Side-chain substitutions at a nanobody interface with NusB

The target is NusB from Veillonella, a bacterial transcription antitermination protein. The sequence used here, which may represent one domain of it, is: MKQNRNRRQARLYAFQSLYAKEFHNPEETVIMPEEESNSNGAMDVAYAEAIINGVTANQSILDELLQAHSPKRKIGQLGAVERNVLRLAAWELTVSPEAINPRIVINEAVQLAKDFGSDKGYKFINAVLDAIAKEKQVKKDSPAVAVENESEVKSDVKAR

The binder is a nanobody (VHH) with the starting sequence: QVQLVESGGGMVQPGGSLRLSCAASGFTFSRSLMSWVRRAPGKGPEWVSSILPYFGVTLYADSVKGRFTISRDNAKNTLYLQMNSLKPEDTALYYCAKEKKGKMREYDDWGQGTQVTVSS

Backbone model:
Amino acid sequence: MKQNRNRRQARLYAFQSLYAKEFHNPEETVIMPEEESNSNGAMDVAYAEAIINGVTANQSILDELLQAHSPKRKIGQLGAVERNVLRLAAWELTVSPEAINPRIVINEAVQLAKDFGSDKGYKFINAVLDAIAKEKQVKKDSPAVAVENESEVKSDVKAR
Amino acid sequence: QVQLVESGGGMVQPGGSLRLSCAASGFTFSRSLMSWVRRAPGKGPEWVSSILPYFGVTLYADSVKGRFTISRDNAKNTLYLQMNSLKPEDTALYYCAKEKKGKMREYDDWGQGTQVTVSS
């Protein structure tokens, strides 16, 4: 099956659904959009559902990750837009079973923040997500993991 | 300049129905999160319902869920509130409000309101 479904629309829908849940209406039924939404083609409904379900199921872990990269601002004190954009993007970077290019994830998150958030909120979002993406890349390719396995390695070897 | 003009209020018996309208101008209505807020006599403002742009995701206060329906017509720059099964406690001045970008239930602008009175 070709991936010609609109994932930008899926992120937009998922963000709006997550934002809406901040009103504490847990029993509100989320109505999926009609297939002919606009000129961008049909929304990737399965991906929108994956985001919504994935963020909801992993919110505690995602908030802890975000908090670790936001030392001066509590996640609960962010605006609802910024908080939910960050949760969505953090899920795509870390929990999602699909490997997604971090540049794409961050660019899409910044666009949502510009469209819905405060005038400068996108800068904070970019900084947090870039730090998370760098941490994930370092962990994947980590010479530090190899060095820790050789932690008895002489400290003069680490002189650089 | 932002303008929001509510209409459609009136007097109705319990169990009756009313449809409120809000004519919007001076901003990009189709990209705005819009809300209905009410102020009952002697009380502060109470959020009633919101509708998000683009996909029209809707939210309702528990007190009105199942009875009220928010909708929008972006071609006419008009927000609606269909109110069914009205109760005396729905008596209030109803405002159409534009939410601040990025600020849940904080409002940039709202209208002067339309009175809804539910009494036997």

The site centres on a target helix bearing L12, Y13, Q16, Y19, A20 and E22. It extends into the following loop, which begins with F23 and H24, and onto a second helical segment carrying K114, D115 and F116. In the starting design, the nanobody's second complementarity-determining region (CDR2) lies against the first helix, CDR1 meets target Y19, and CDR3 reaches both target F23 and the backbone around F116. Residues are numbered sequentially along each chain, without an antibody numbering scheme.

All structures and changes in binding described here are computed predictions, with no laboratory measurement behind them. Each candidate carries substitutions in the nanobody and is compared with the running best from which it is made, initially the starting design.

1. For L52F, predicted binding deteriorates relative to the running best. Binder L52, in CDR2, rests against target Q16, whereas the phenylalanine variant cannot be placed on the target with confidence. The larger, more rigid side chain may be hard to accommodate among its present neighbours, and the substitution is not kept.

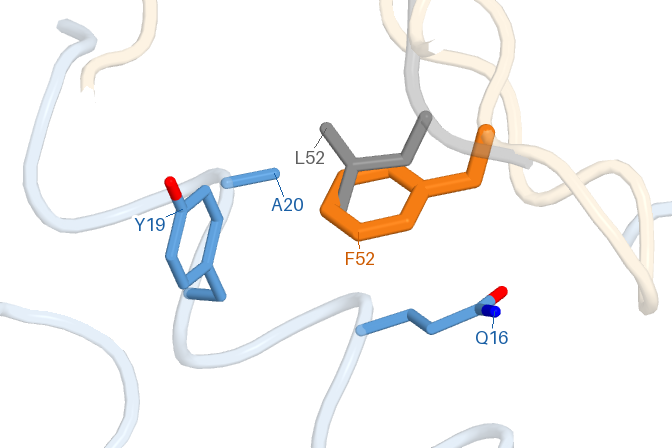
Close-up of L52F, with the old side chain in gray, the new one in orange, and target residues Q16, Y19 and A20 in blue. Each close-up shows one of several predicted models, with close polar atoms joined by dashes; the discussion ignores those that don't recur across predictions.

2. After Y54S and R105Y together, the binder is predicted to hold the target more loosely than the running best does. Binder Y54 in CDR2 lies against target L12 and F116, while R105 in CDR3 leans on target F23 and hydrogen-bonds to its backbone. No reliable arrangement emerges for the variant. The pair is set aside, and this comparison cannot assign the loss to either substitution.

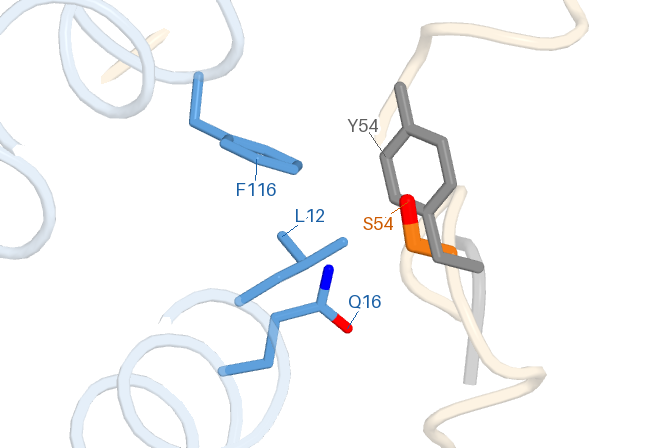
Y54S is shown with target residues L12, Q16 and F116.

3. The predicted effect of L59F is weaker binding. Binder L59, in CDR2, contacts target A20, F23 and E28, where the helix gives way to the loop. The variant's binding geometry is uncertain, but a flat aromatic ring plausibly fits this corner less well than a branched aliphatic chain. Leucine stays.

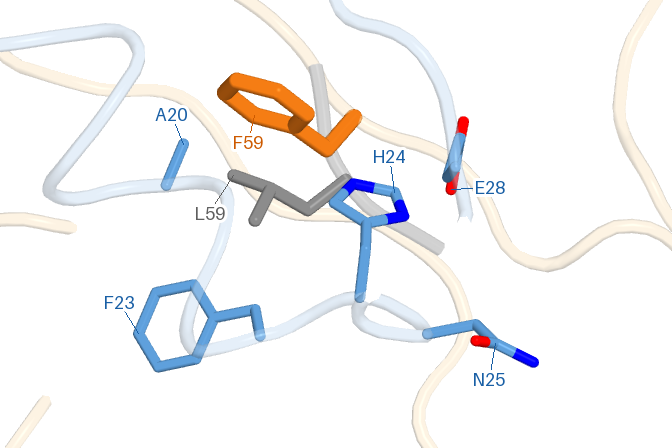
L59F is shown with target residues A20, F23, H24, N25 and E28.

4. With M104Q, computed binding falls below that of the running best. Binder M104, in CDR3, lies along target E22 and F23, and the variant yields no dependable contacts for comparison. Glutamine is similar in length but ends in a polar amide, which suggests that the nonpolar character of methionine matters here. Methionine is retained.

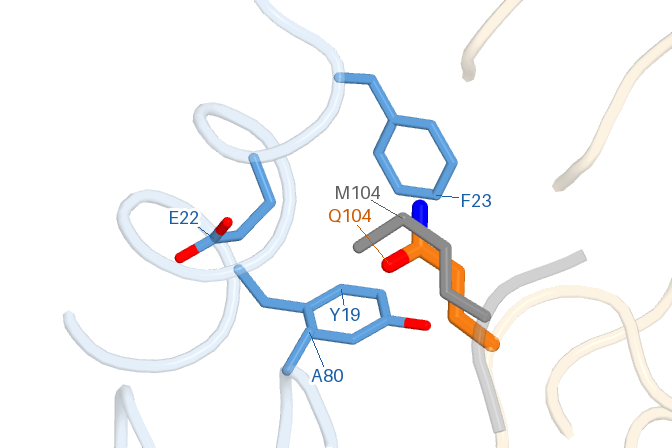
Close-up of M104Q beside target Y19, E22, F23 and A80.

5. After Y54S alone, the modelled hold on the target is looser than that of the running best. Serine lacks the ring that covers target L12 and F116, and the variant has no well-defined placement. Lost hydrophobic packing is the probable cause, and tyrosine stays. This substitution could by itself account for the decline in candidate 2, leaving the effect of R105Y unresolved.

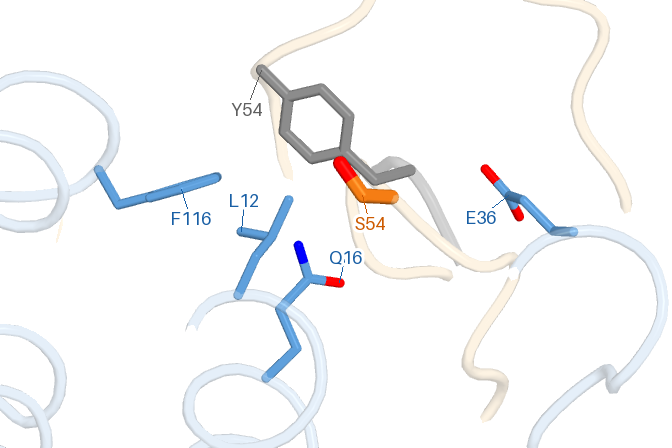
Close-up of Y54S beside target L12, Q16, E36 and F116.

6. L33W is expected to weaken binding. Binder L33 supplies the CDR1 contact with target Y19, and with tryptophan in its place the complex is not reliably predicted. The bulky indole may need more room than is available beside the target's tyrosine ring. The running best is unchanged.

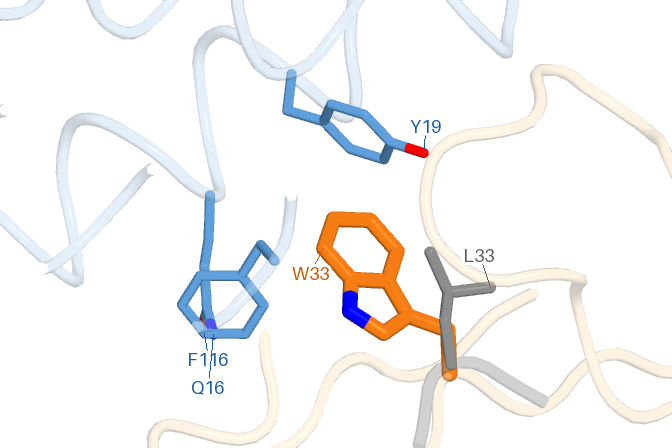
L33W is shown with target residues Q16, Y19 and F116.

7. For K101P, predicted binding is poorer than in the running best. Binder K101, in CDR3, hydrogen-bonds to the backbone of target K114 and D115 and rests on F116. Proline has no hydrogen-bond donor to offer these carbonyls at the helix end, and it also constrains the binder loop. Either effect could contribute, although the variant's structure is too uncertain to say. Lysine is kept.

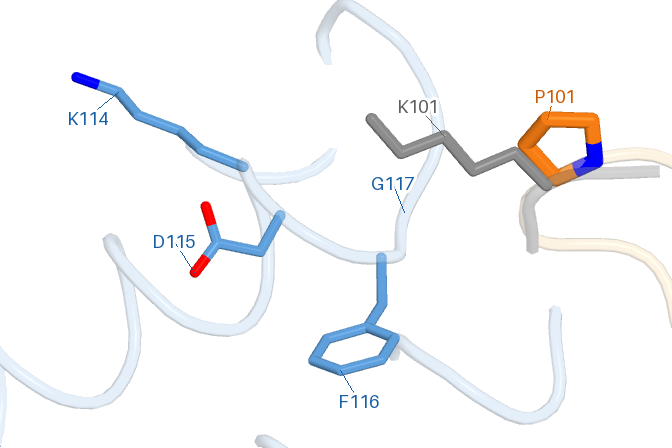
Close-up of K101P beside target K114, D115, F116 and G117.

8. After L52F and Y54S are combined, the binder is predicted to grip the target less firmly than the running best does. The original CDR2 residues touch target Q16 and the L12 and F116 patch, respectively, while the new contacts cannot be established. Each substitution is unfavourable alone in this background, and shrinking one side chain evidently does not compensate for enlarging the other. The pair is discarded.

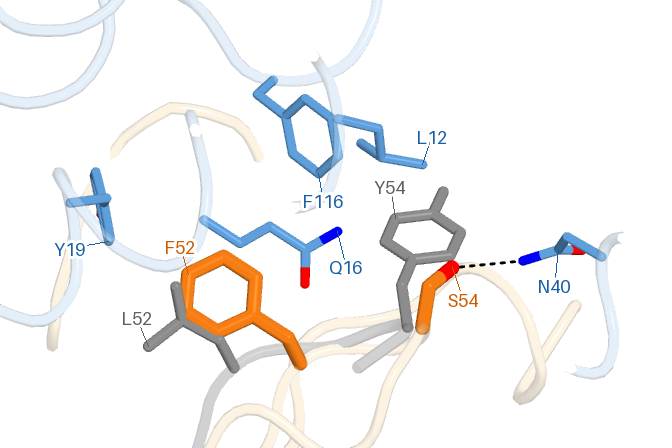
Y54S and L52F are shown with target residues L12, Q16, Y19, N40 and F116.

9. The expected effect of F55G is that binding gets weaker. Binder F55, in CDR2, spans a hydrophobic patch formed by target L12, Y13, P33 and M43. Glycine removes the side chain and makes the backbone more flexible, either of which may explain why the variant finds no convincing position on the target. Phenylalanine remains.

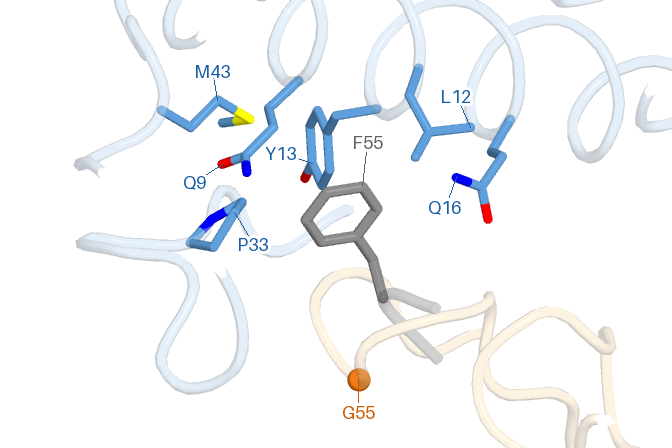
Close-up of F55G beside target Q9, L12, Y13, Q16, P33 and M43.

10. With R105I, modelled binding declines relative to the running best. Binder R105 provides both packing against target F23 and a hydrogen bond to its backbone. The variant's contacts are unresolved, but an isoleucine side chain could supply only packing, so this position may need longer reach or a polar tip. The substitution is dropped.

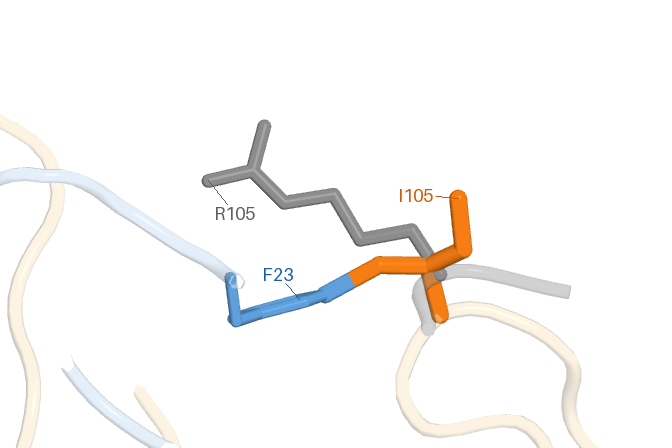
R105I is shown with target residue F23.

11. After V57I, the binder is predicted to hold the target more tightly than the running best does. Binder V57, in CDR2, only grazes target Q16 and A20, whereas isoleucine settles against Y13 and Q16. The extra carbon appears to close a small gap at the helix surface while preserving the β-branched shape. V57I is carried forward into the new running best.

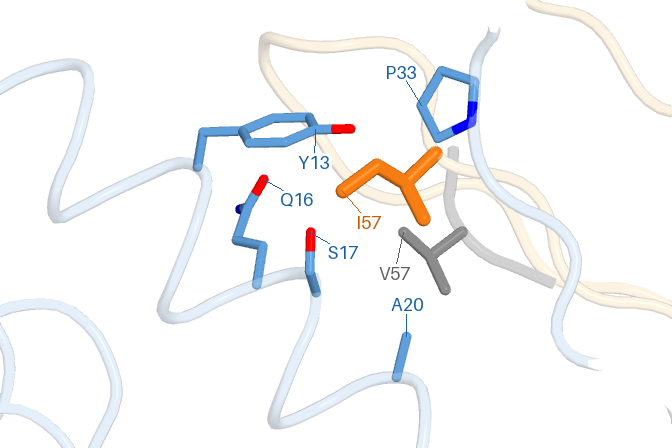
Close-up of V57I beside target Y13, Q16, S17, A20 and P33.

12. L33D and L52S together are expected to make binding much weaker. The two binder leucines cover target Y19 and Q16, respectively, and no trustworthy complex is obtained without them. Both replacements remove nonpolar surface, and aspartate adds a charge that would be costly to bury. Their separate contributions are unknown, and neither is kept.

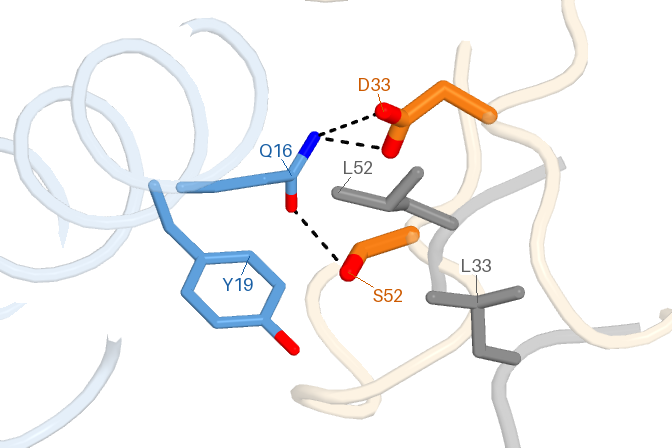
L52S and L33D are shown with target residues Q16 and Y19.

13. For R105Y, predicted binding improves on the running best. Like arginine, tyrosine lies against target F23, but its hydrogen bond goes to the backbone of target H24 instead of F23. A ring with a polar tip seems well suited to a loop that presents both an aromatic face and accessible backbone, which also fits the loss with isoleucine. The result points to Y54S as the liability in candidate 2, although the background now includes I57. R105Y joins the running best.

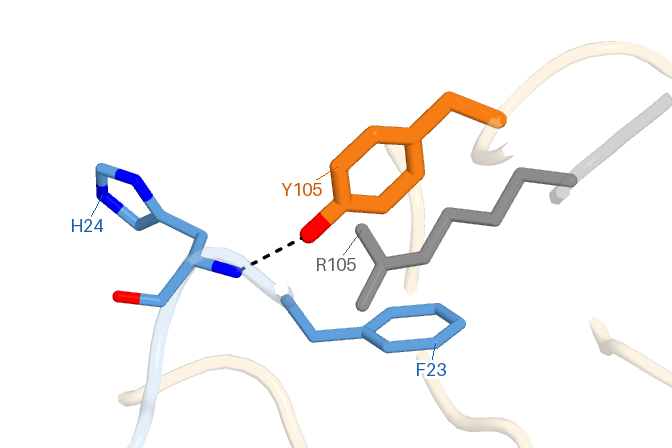
Close-up of R105Y beside target F23 and H24.

14. After F55L, the computed hold on the target is far looser than that of the running best. Binder F55 at this stage contacts target L12, Y13, M32 and M43, while the leucine variant cannot be positioned reliably. Taken with F55G, this suggests that hydrophobicity alone is insufficient and that the patch needs the breadth of an aromatic ring. Phenylalanine is retained.

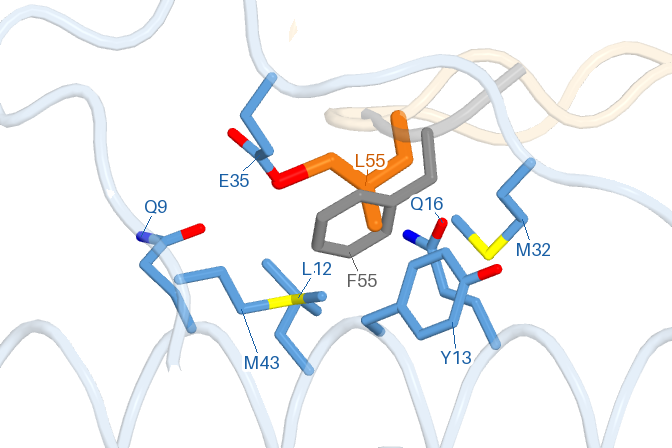
F55L is shown with target residues Q9, L12, Y13, Q16, M32, E35 and M43.

15. The predicted effect of L33I is stronger binding. In the running best, binder L33 touches target Y19 and F23, and isoleucine keeps only the Y19 contact, so the contacts do not explain the gain. Branching nearer the backbone may improve the local fit or steady the binder. L33I is carried forward.

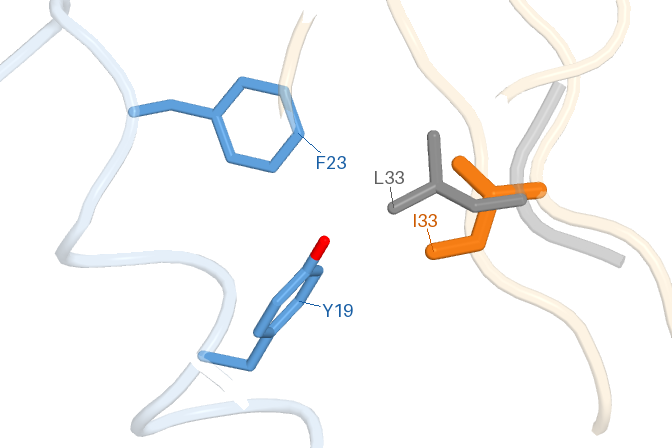
Close-up of L33I beside target Y19 and F23.

16. With L52F and E99L together, predicted binding improves relative to the running best. Where binder L52 meets only target Q16, F52 reaches Q16, Y19, A20 and F23. In CDR3, the hydrogen bond from E99 to target Y19 gives way to packing of L99 against target F23. Nearby, binder K103 gains a backbone hydrogen bond to target Y19, and binder M104 exchanges its contact with Y19 for one with target A80. Because L52F is unfavourable in candidate 1, its value seems to depend on context. E99L may create a more accommodating nonpolar environment, but the intervening substitutions could also matter, and neither new substitution can be credited alone. Both are kept.

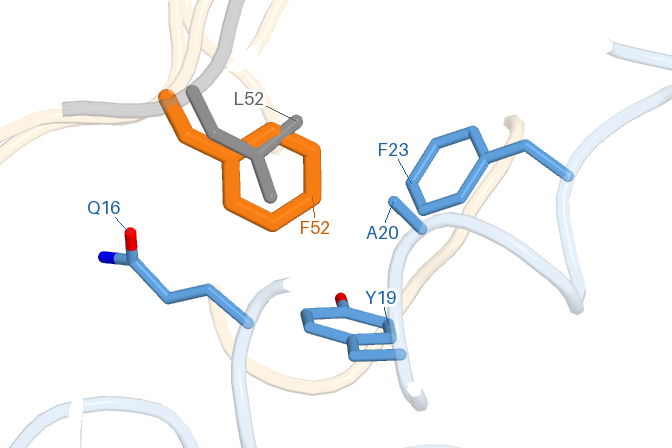
L52F is shown with target residues Q16, Y19, A20 and F23.

Candidate 16 is the best design overall. It carries L33I, L52F, V57I, E99L and R105Y, has a confidently modelled interface, and is predicted to bind far better than the starting design. Its sequence is: QVQLVESGGGMVQPGGSLRLSCAASGFTFSRSIMSWVRRAPGKGPEWVSSIFPYFGITLYADSVKGRFTISRDNAKNTLYLQMNSLKPEDTALYYCAKLKKGKMYEYDDWGQGTQVTVSS

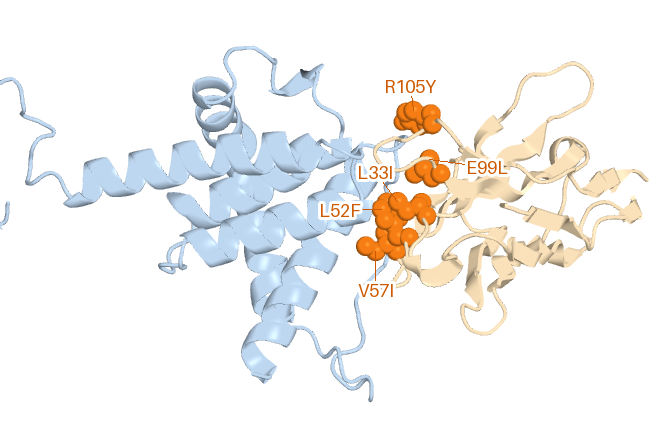
The whole final complex, with the target in pale blue, the binder in pale orange, and side chains that differ from the start as orange spheres.

Against this target, the predictions favour closely fitted nonpolar side chains along the helix and the start of the following loop. In CDR2, they favour aromatic residues at binder position 54, over target L12 and F116, and at 55, over the patch around target L12 and Y13. Medium-sized aliphatic residues suit the neighbouring sites: isoleucine at 57 against target Y13 and Q16, leucine at 59 against target A20 and F23, and isoleucine at 33 against target Y19. Phenylalanine at binder position 52 is supported only alongside leucine at 99 in the final background, where both meet target F23.

In CDR3, the predictions favour side chains that combine packing with hydrogen bonds to the target backbone, namely lysine at 101 near target K114 and tyrosine at 105 near target H24, with a nonpolar methionine at 104 between them. They disfavour removing the rings at 54 or 55, placing bulky aromatics at 33 or 59, and making 33 and 52 small and polar together. Proline at 101, glutamine at 104 and isoleucine at 105 are likewise expected to weaken binding.